# Fitting a nanobody to Nodulation protein L

This site on bacterial Nodulation protein L poses a mixed chemical problem. Nonpolar side chains lie among charged groups and backbone atoms, so a binder must cover the oily parts without stripping water from polar groups that it cannot then satisfy.

Target sequence: MKTNYQRFLDGEYCNRLDPEVLEMMVQTKRLLARFNATDIADGEIRADILRQMLGSIGKHSNININFTCQCGKHIFIGEKTIVNMNCTFLDENIIHIGNQVLIAPNVQLYTATHPILPQERFIGDWDENSGELFFRTRALPITIGDCAWIGGGAIILPGVTIGENAVIGAGSVVTHSIPANCVAVGNPCRVIRKLK

Starting nanobody: QVQLQESGGGLVQAGGSLRLSCAASGSTFPFHLMGWYRQAPGKQRELVAAIYRAGIANYANSVKGRFTISRDNAANTVYLQMNSLKPEDTAVYYCNVLQYVSADERYDYWGQGTQVTVSS

Structure prediction before any mutation:
């Protein structure tokens, strides 16, 4: 039988925060506080915190401050990938970022979402003493392929894949997966040109 | 159009091993989750194992410690190494791949199935 954590990672709606996940989030928030308090000269300290906090991070990859995320352990980053300033990764589900990816400042990756209809979003007979949340959440993974370039201020929504070599224009809202080898811009984000 | 090519099934003695393979092709997007289900005669199809692109894997309790799932992302191929096989593992094994295009757009693809028969 699947645990609530396994059901949540599979994309099922849930109104429960498992103790294991809560502990992970608490530890990650403590690490983020240390990470974001570092000086520009503290590169080794930043790298060490990232290795403790993230699911994985490859060689020559870095994240600039200020950074925030939920779990940390659901973030997997390849080699030679740069995440620039003020990015937010809501990694309730898996965020997988490949090699040689450039992520510009103020990029937001949202794996979490809620039902659009209020009667599905909220628990009708919610028991305030249950220890459960009064609303439902699910989270769907985000994948960013190798050599992609994500423009500043872009927002990538749950379940989206950005194909390899794709370029996402600044300020885009990416509601659907973007194929490899293209330039896509806008809100909602649309392919405007193929590479080569 | 997504196509799944399964291989590696067959007949094996109890205690033996088999390795299942499933190669996926025909999509411009990667597959978020790849896995194996099985269905024995007269029973419902059940999850055996599944693996996310990042390497996180889930197993049915009945196969933990005996089966190992892995994937090759470059080849879009998922593998199931089945060790210490038991007659209860006899079933048709189906490859399944899952693709999200958006929060509201999900595609499940299924292989044709491969028979695994474990004789006592």
């Amino acid at each position: 039988m699947k645990t609530n954590y396994q059901r949540f990672l599979d994309g099922e709606y849930c109104n429960r925060l498992d103790p294991e996940v809560l502990e992970m989030m608490v530890q990650t928030k403590r690490l983020l506080a240390r990470f974001n308090a570092t000086d520009i000269a503290d590169g080794e300290i930043r790298a060490d915190i990232l290795r403790q906090m993230l699911g994985s991070i490859g060689k020559h990859s870095n994240i600039n401050i200020n950074f925030t995320c939920q779990c940390g352990k659901h973030i997997f980053i390849g080699e030679k990938t740069i995440v620039n300033m003020n990015c937010t990764f809501l990694d309730e589900n898996i965020i997988h970022i490949g090699n040689q990816v450039l992520i510009a400042p103020n990029v937001q990756l949202y794996t979490a979402t809620h039902p659009i209809l209020p009667q599905e979003r909220f628990i009708g007979d919610w028991d305030e003493n249950s220890g459960e949340l009064f609303f439902r959440t699910r989270a769907l993974p985000i994948t960013i392929g190798d050599c992609a370039w994500i423009g500043g201020g872009a927002i990538i929504l749950p379940g989206v894949t950005i194909g390899e070599n794709a370029v996402i224009g600044a300020g885009s809202v990416v509601t659907h997966s973007i194929p490899a080898n293209c330039v896509a811009v806008g809100n909602p984000c649309r392919v405007i040109r193929k590479l080569k | 159009q997504v196509q799944l090519q399964e291989s590696g099934g067959g007949l094996v003695q109890a205690g033996g091993s088999l390795r299942l393979s499933c190669a996926a092709s025909g999509s411009t997007f990667p597959f978020h989750l790849m896995g194996w289900y099985r269905q024995a005669p007269g029973k419902q199809r059940e999850l055996v194992a599944a693996i996310y692109r990042a390497g996180i894997a889930n197993y049915a309790n009945s196969v933990k410690g005996r089966f190992t799932i892995s994937r090759d992302n470059a080849a879009n191929t998922v593998y199931l190494q089945m060790n210490s096989l038991k007659p209860e593992d006899t079933a048709v094994y189906y490859c399944n791949v899952l693709q999200y295009v958006s929060a509201d757009e999900r595609y499940d693809y299924w292989g044709q199935g491969t028979q695994v028969t474990v004789s006592s």

All structures and effects described here are computed predictions, and real binding may differ. Each trial modifies the template, meaning the best design so far. CDR1, CDR2 and CDR3 are the nanobody's binding loops, and residues are numbered sequentially along each chain.

## CDR2 and CDR1 beside the target's strands

Trial 1 combines p.Arg53Leu and p.Ala54Val in CDR2. Arg53 only grazes target His96 and Thr143, while Ala54 rests against target Phe76. This form of the binder is predicted to grip more tightly, and it becomes the template. Leu53 remains peripheral, but Val54 reaches target Ile94 and His96 as well as Phe76. Fuller coverage of this largely nonpolar patch may explain the gain, though neither substitution is tested alone.

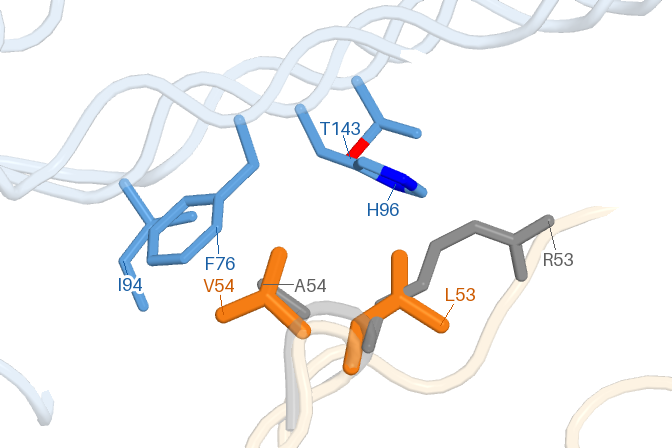
Substitutions p.Arg53Leu and p.Ala54Val, with old side chains gray, new ones orange, and target Phe76, Ile94, His96 and Thr143 blue. Throughout, dashed lines are the polar contacts of just the one model drawn; the description keeps to bonds found in a majority of the models.

Trial 2 makes p.Phe31Asp in CDR1, where Phe31 has no lasting target contact. The predicted effect on binding is negative, so the template stays. Asp31 finds no partner either, and although some contacts form elsewhere, binder Phe29 leaves target Thr161, Ile178 and Pro179. Phe31 may therefore help shape its loop.

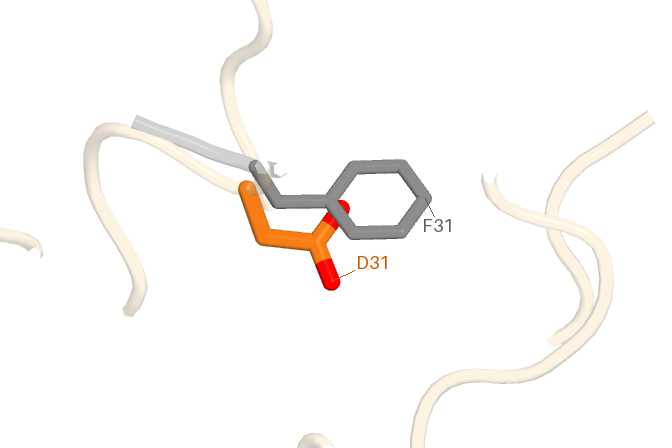
Substitution p.Phe31Asp, with no target residue near enough to draw.

Trial 3 makes p.His32Asn. His32 lies against target Pro141 and hydrogen-bonds to target Thr161. With asparagine in place, the binder roughly matches the template in the predictions, and the change is not kept. Asn32 retains the Pro141 contact without the hydrogen bond, suggesting that this bond adds little.

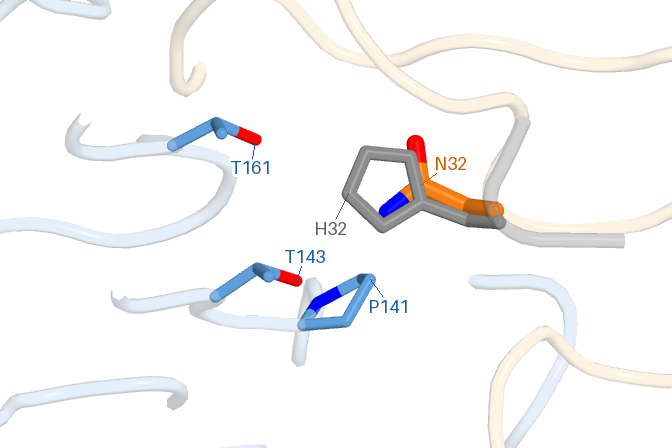
Substitution p.His32Asn beside target Pro141, Thr143 and Thr161.

## CDR3 and CDR2 around target Asp10

Trial 4 makes p.Tyr100Ile in CDR3. Tyr100 touches target Leu140, Pro141 and Gly159 and hydrogen-bonds to the backbone of target Asp10. When the substitution is modeled, the complex is stabilized, and Ile100 joins the template. It touches only Pro141, so the contacts do not explain the gain. Perhaps a smaller side chain lets the other loops settle better.

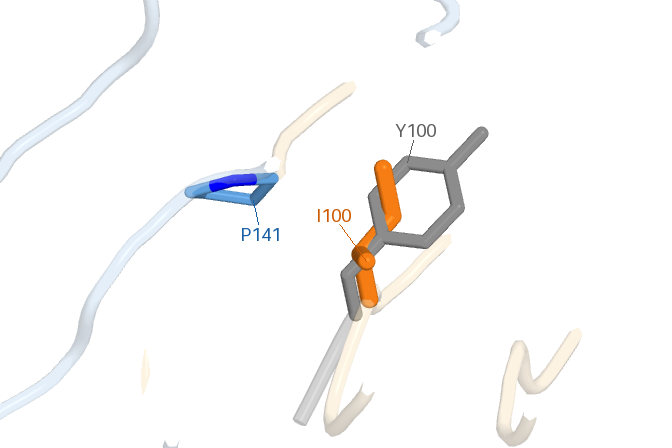
Substitution p.Tyr100Ile beside target Pro141, with the old binder laid onto the new pose.

Trial 5 pairs p.Phe31Asp with p.Tyr52Phe. Phe31 has no steady partner, whereas Tyr52 lies along target Gln6, Leu9 and Asp10 and hydrogen-bonds to Asp10. With both applied, contact with the target is expected to weaken greatly, and the template stands. No reliable bound arrangement emerges, so new contacts cannot be read. Losing the tyrosine hydroxyl may compound the cost of Asp31.

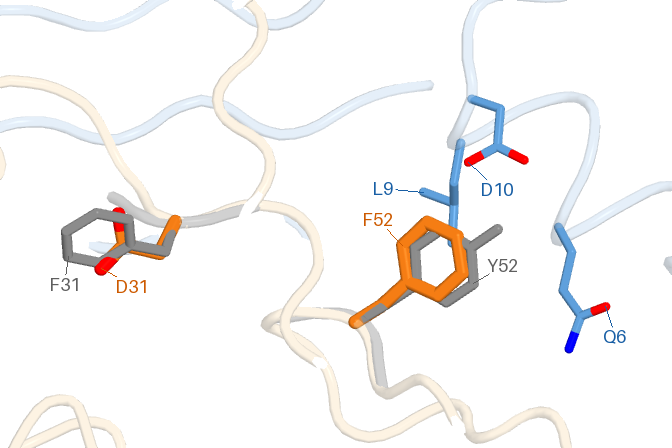
Substitutions p.Phe31Asp and p.Tyr52Phe laid onto the template's pose, with target Gln6, Leu9 and Asp10.

Trial 6 makes p.Leu53Phe. In the current template, Leu53 nestles against target Phe76 and Ile94. The phenylalanine form is predicted to grip about as tightly, and leucine stays. The ring sits against target His96 instead, while binder His32 and Arg106 gain hydrogen bonds to the target backbone and Ile100 reaches target Leu140. These gains may offset the lost packing.

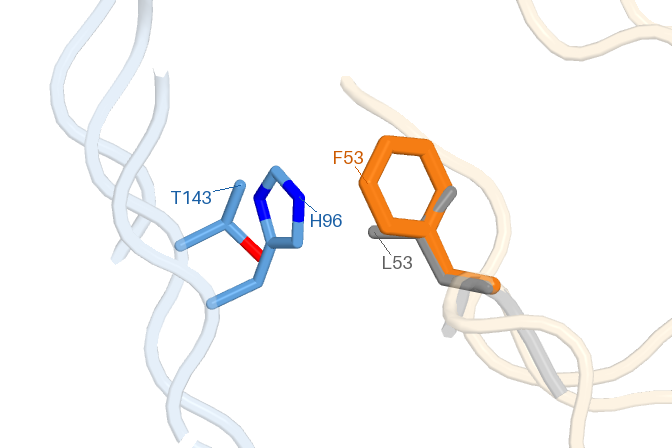
Substitution p.Leu53Phe near target His96 and Thr143, with the old binder laid onto the new pose.

Trial 7 combines p.Ser102Gly and p.Tyr107Leu in CDR3. Ser102 brushes target Gly159 and Ser177, and Tyr107 makes no persistent contact. The computed effect on binding is positive, and both enter the template. Gly102 merely skims Gly159, and Leu107 has no steady partner. The contacts offer no explanation, although either substitution could ease the loop into its bound shape.

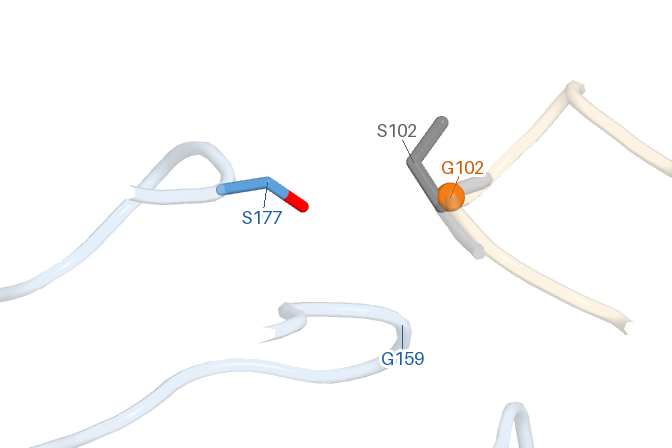
Substitution p.Ser102Gly beside target Gly159 and Ser177.

Trial 8 joins p.Leu53Ile to p.Arg106Tyr. Leu53 covers target Phe76 and Ile94, and Arg106 hydrogen-bonds to the backbone of target Asp10. With these in place, the binder is predicted to fall far short of the template, which is retained. Ile53 only grazes target His96, Tyr106 scarcely meets Asp10, and binder Tyr52 and Ala57 lose their hydrogen bonds to target Gln6. Both packing and polar anchoring suffer, so either substitution could be responsible.

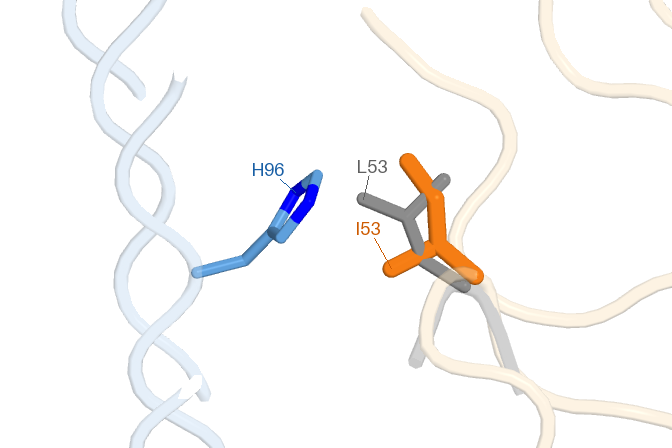
Substitution p.Leu53Ile near target His96, with the old binder laid onto the new pose.

## The loops facing target His96 and Pro141

Trial 9 combines p.Pro30Val and p.Ile100Tyr. Pro30 rests on target His96, and Ile100 on target Pro141. When the pair is modeled, the complex is strongly destabilized, and neither is kept. The new residues retain those partners, and binder Asp104 gains a salt bridge to target Arg138, but binder Ala57 and Arg106 lose their hydrogen bonds to target Gln6 and Asp10. A loosened hold on that helix may outweigh the salt bridge.

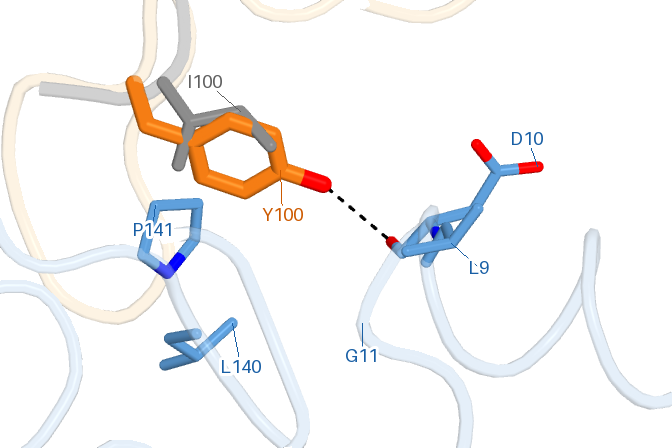
Substitution p.Ile100Tyr among target Leu9, Asp10, Gly11, Leu140 and Pro141.

Trial 10 makes p.Ile100Glu and p.Arg106Trp, replacing the residues that meet target Pro141 and the Asp10 backbone, respectively. With both applied, binding is expected to weaken sharply, so the template is unchanged. The variant cannot be placed on the target with confidence. Adding a negative charge and removing a positive one near Asp10 is plausibly unfavorable, but tryptophan's bulk could also matter.

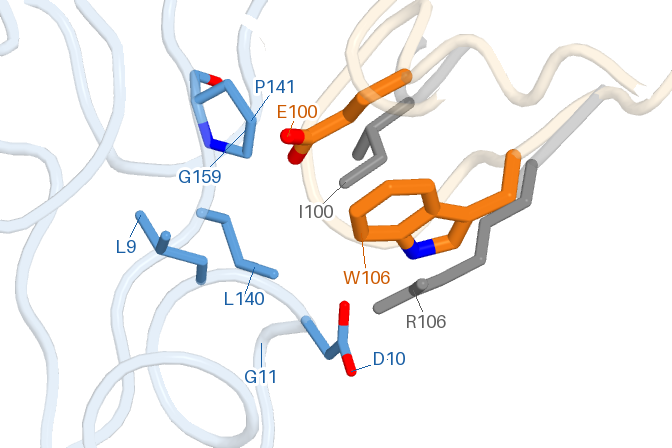
Substitutions p.Ile100Glu and p.Arg106Trp laid onto the template's pose, near target Asp10, Leu140 and Pro141.

Trial 11 pairs p.Pro30Val with p.Phe31Asp. Pro30 contacts target His96, while Phe31 still lacks a steady partner. This form is predicted to grip far less tightly and is set aside. Val30 touches target His96 and Thr143, and binder Asp104 again pairs with target Arg138, but binder Phe29 loses Thr143. Replacing a rigid proline and its aromatic neighbor may unsettle CDR1.

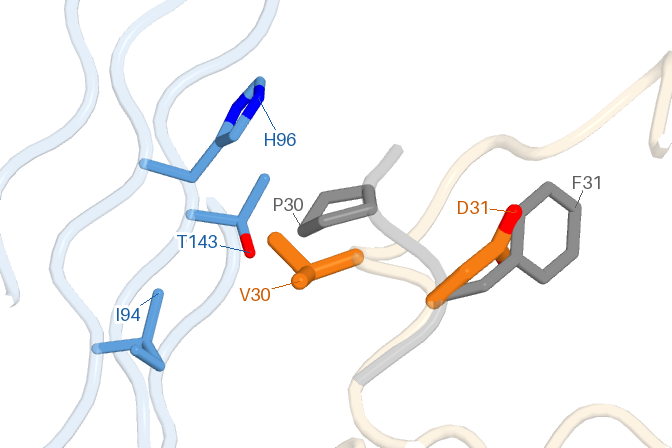
Substitutions p.Pro30Val and p.Phe31Asp with target Ile94, His96 and Thr143.

## Between the target's helix and its Arg138 loop

Trial 12 combines p.Tyr52Phe and p.Ala103Glu. Tyr52 lies along the target helix, hydrogen-bonding to Asp10 and the Gln6 backbone, while Ala103 brushes target Arg138 and Leu140. The predicted effect on binding is strongly negative, and the template stays. Phe52 touches target Leu9 and Ile94 but makes neither hydrogen bond. Glu103 meets target Leu140 and hydrogen-bonds to target Thr113, and its backbone bonds to target Arg138 and Pro158. The missing hydroxyl is a plausible cause, as is the cost of partly burying glutamate's charge.

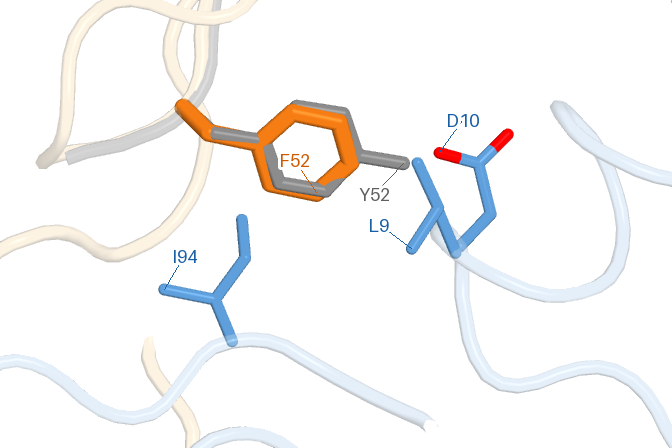
Substitution p.Tyr52Phe near target Leu9, Asp10 and Ile94, with the old binder laid onto the new pose.

Trial 13 makes p.Ile100Tyr alone, where Ile100 sits against target Pro141. With tyrosine in place, the binder is predicted to underperform the template by a wide margin, so isoleucine remains. Tyr100 recovers its original contacts, but binder Tyr52 loses target Gln6 and binder His32 loses target Ile94. The larger ring seems to gain local contacts at the expense of the other loops.

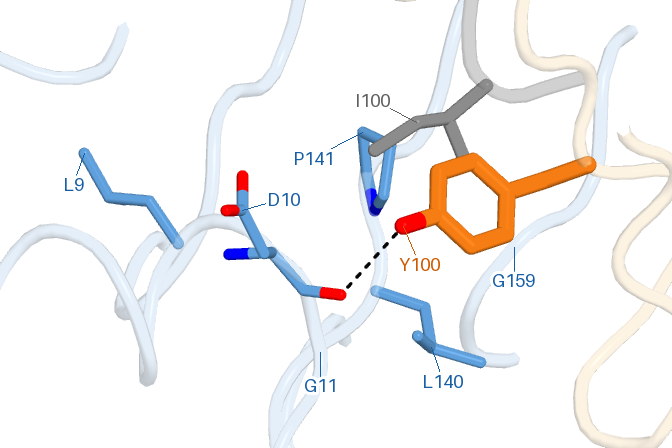
Substitution p.Ile100Tyr among target Asp10, Leu140, Pro141 and Gly159.

Trial 14 pairs p.Ile100Tyr with p.Ala103Glu. Ile100 contacts target Pro141, and Ala103 skims target Arg138 and Leu140. When both are modeled, the complex is greatly destabilized, and neither is adopted. Tyr100 and Glu103 make the contacts seen in trials 13 and 12, but the binder shifts, drawing its Phe29, Pro30 and His32 off target Thr143, His96 and Ile94, respectively. Extra CDR3 bonds apparently cannot compensate.

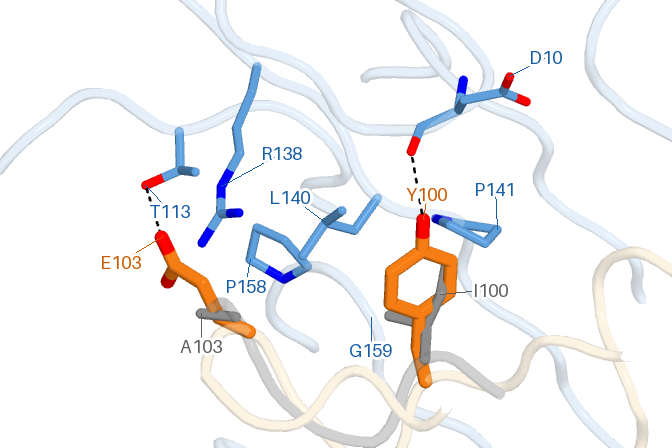
Substitutions p.Ile100Tyr and p.Ala103Glu near target Asp10, Thr113, Arg138 and Pro141, with the old binder laid onto the new pose.

Trial 15 combines p.Phe31Asp and p.Ile100Tyr. Phe31 has no regular contact, and Ile100 rests on target Pro141. With both applied, contact with the target is expected to weaken greatly, and the template is kept. Asp31 remains unpartnered, while Tyr100 touches target Leu140, Pro141 and Gly159. The binder shifts again, its Phe29 moving to target Ser177 and its Pro30 to target Thr161. Each substitution is unfavorable alone, so both may contribute.

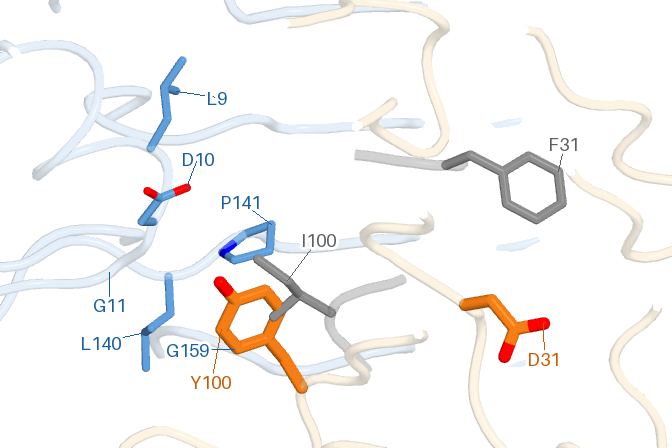
Substitutions p.Phe31Asp and p.Ile100Tyr with target Asp10, Leu140, Pro141 and Gly159.

## The whole interface

The best design is the template from trial 7, carrying p.Arg53Leu, p.Ala54Val, p.Tyr100Ile, p.Ser102Gly and p.Tyr107Leu. It is predicted to bind far better than the starting nanobody, with a confidently modeled interface.

Final sequence: QVQLQESGGGLVQAGGSLRLSCAASGSTFPFHLMGWYRQAPGKQRELVAAIYLVGIANYANSVKGRFTISRDNAANTVYLQMNSLKPEDTAVYYCNVLQIVGADERLDYWGQGTQVTVSS

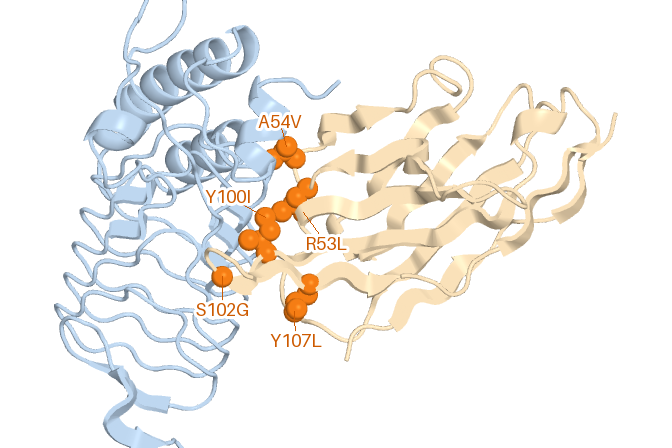
The final complex, with the target pale blue, the binder pale orange and the substituted side chains as orange spheres.

The predictions favor a CDR2 that serves both chemistries of the site. Nonpolar Leu53 and Val54 cover the target's Phe76 and Ile94 patch, with phenylalanine tolerated at 53. Along the target helix, binder Ile56 supplies packing, while Tyr52, the Ala57 backbone and CDR3's Arg106 supply hydrogen bonds to target Gln6 and Asp10. Variants replacing Tyr52 or Arg106 fare much worse, though each carries another substitution.

In CDR1, the predictions favor keeping Phe29 and Pro30 against the target and retaining Phe31 despite its lack of contact, while position 32 accepts histidine or asparagine. In CDR3, they favor compact, nonpolar Ile100 against target Pro141, along with Gly102 and Leu107 as a pair. They disfavor aspartate at 31, tyrosine at 100, and extra CDR3 contacts that come at the cost of the other loops' fit.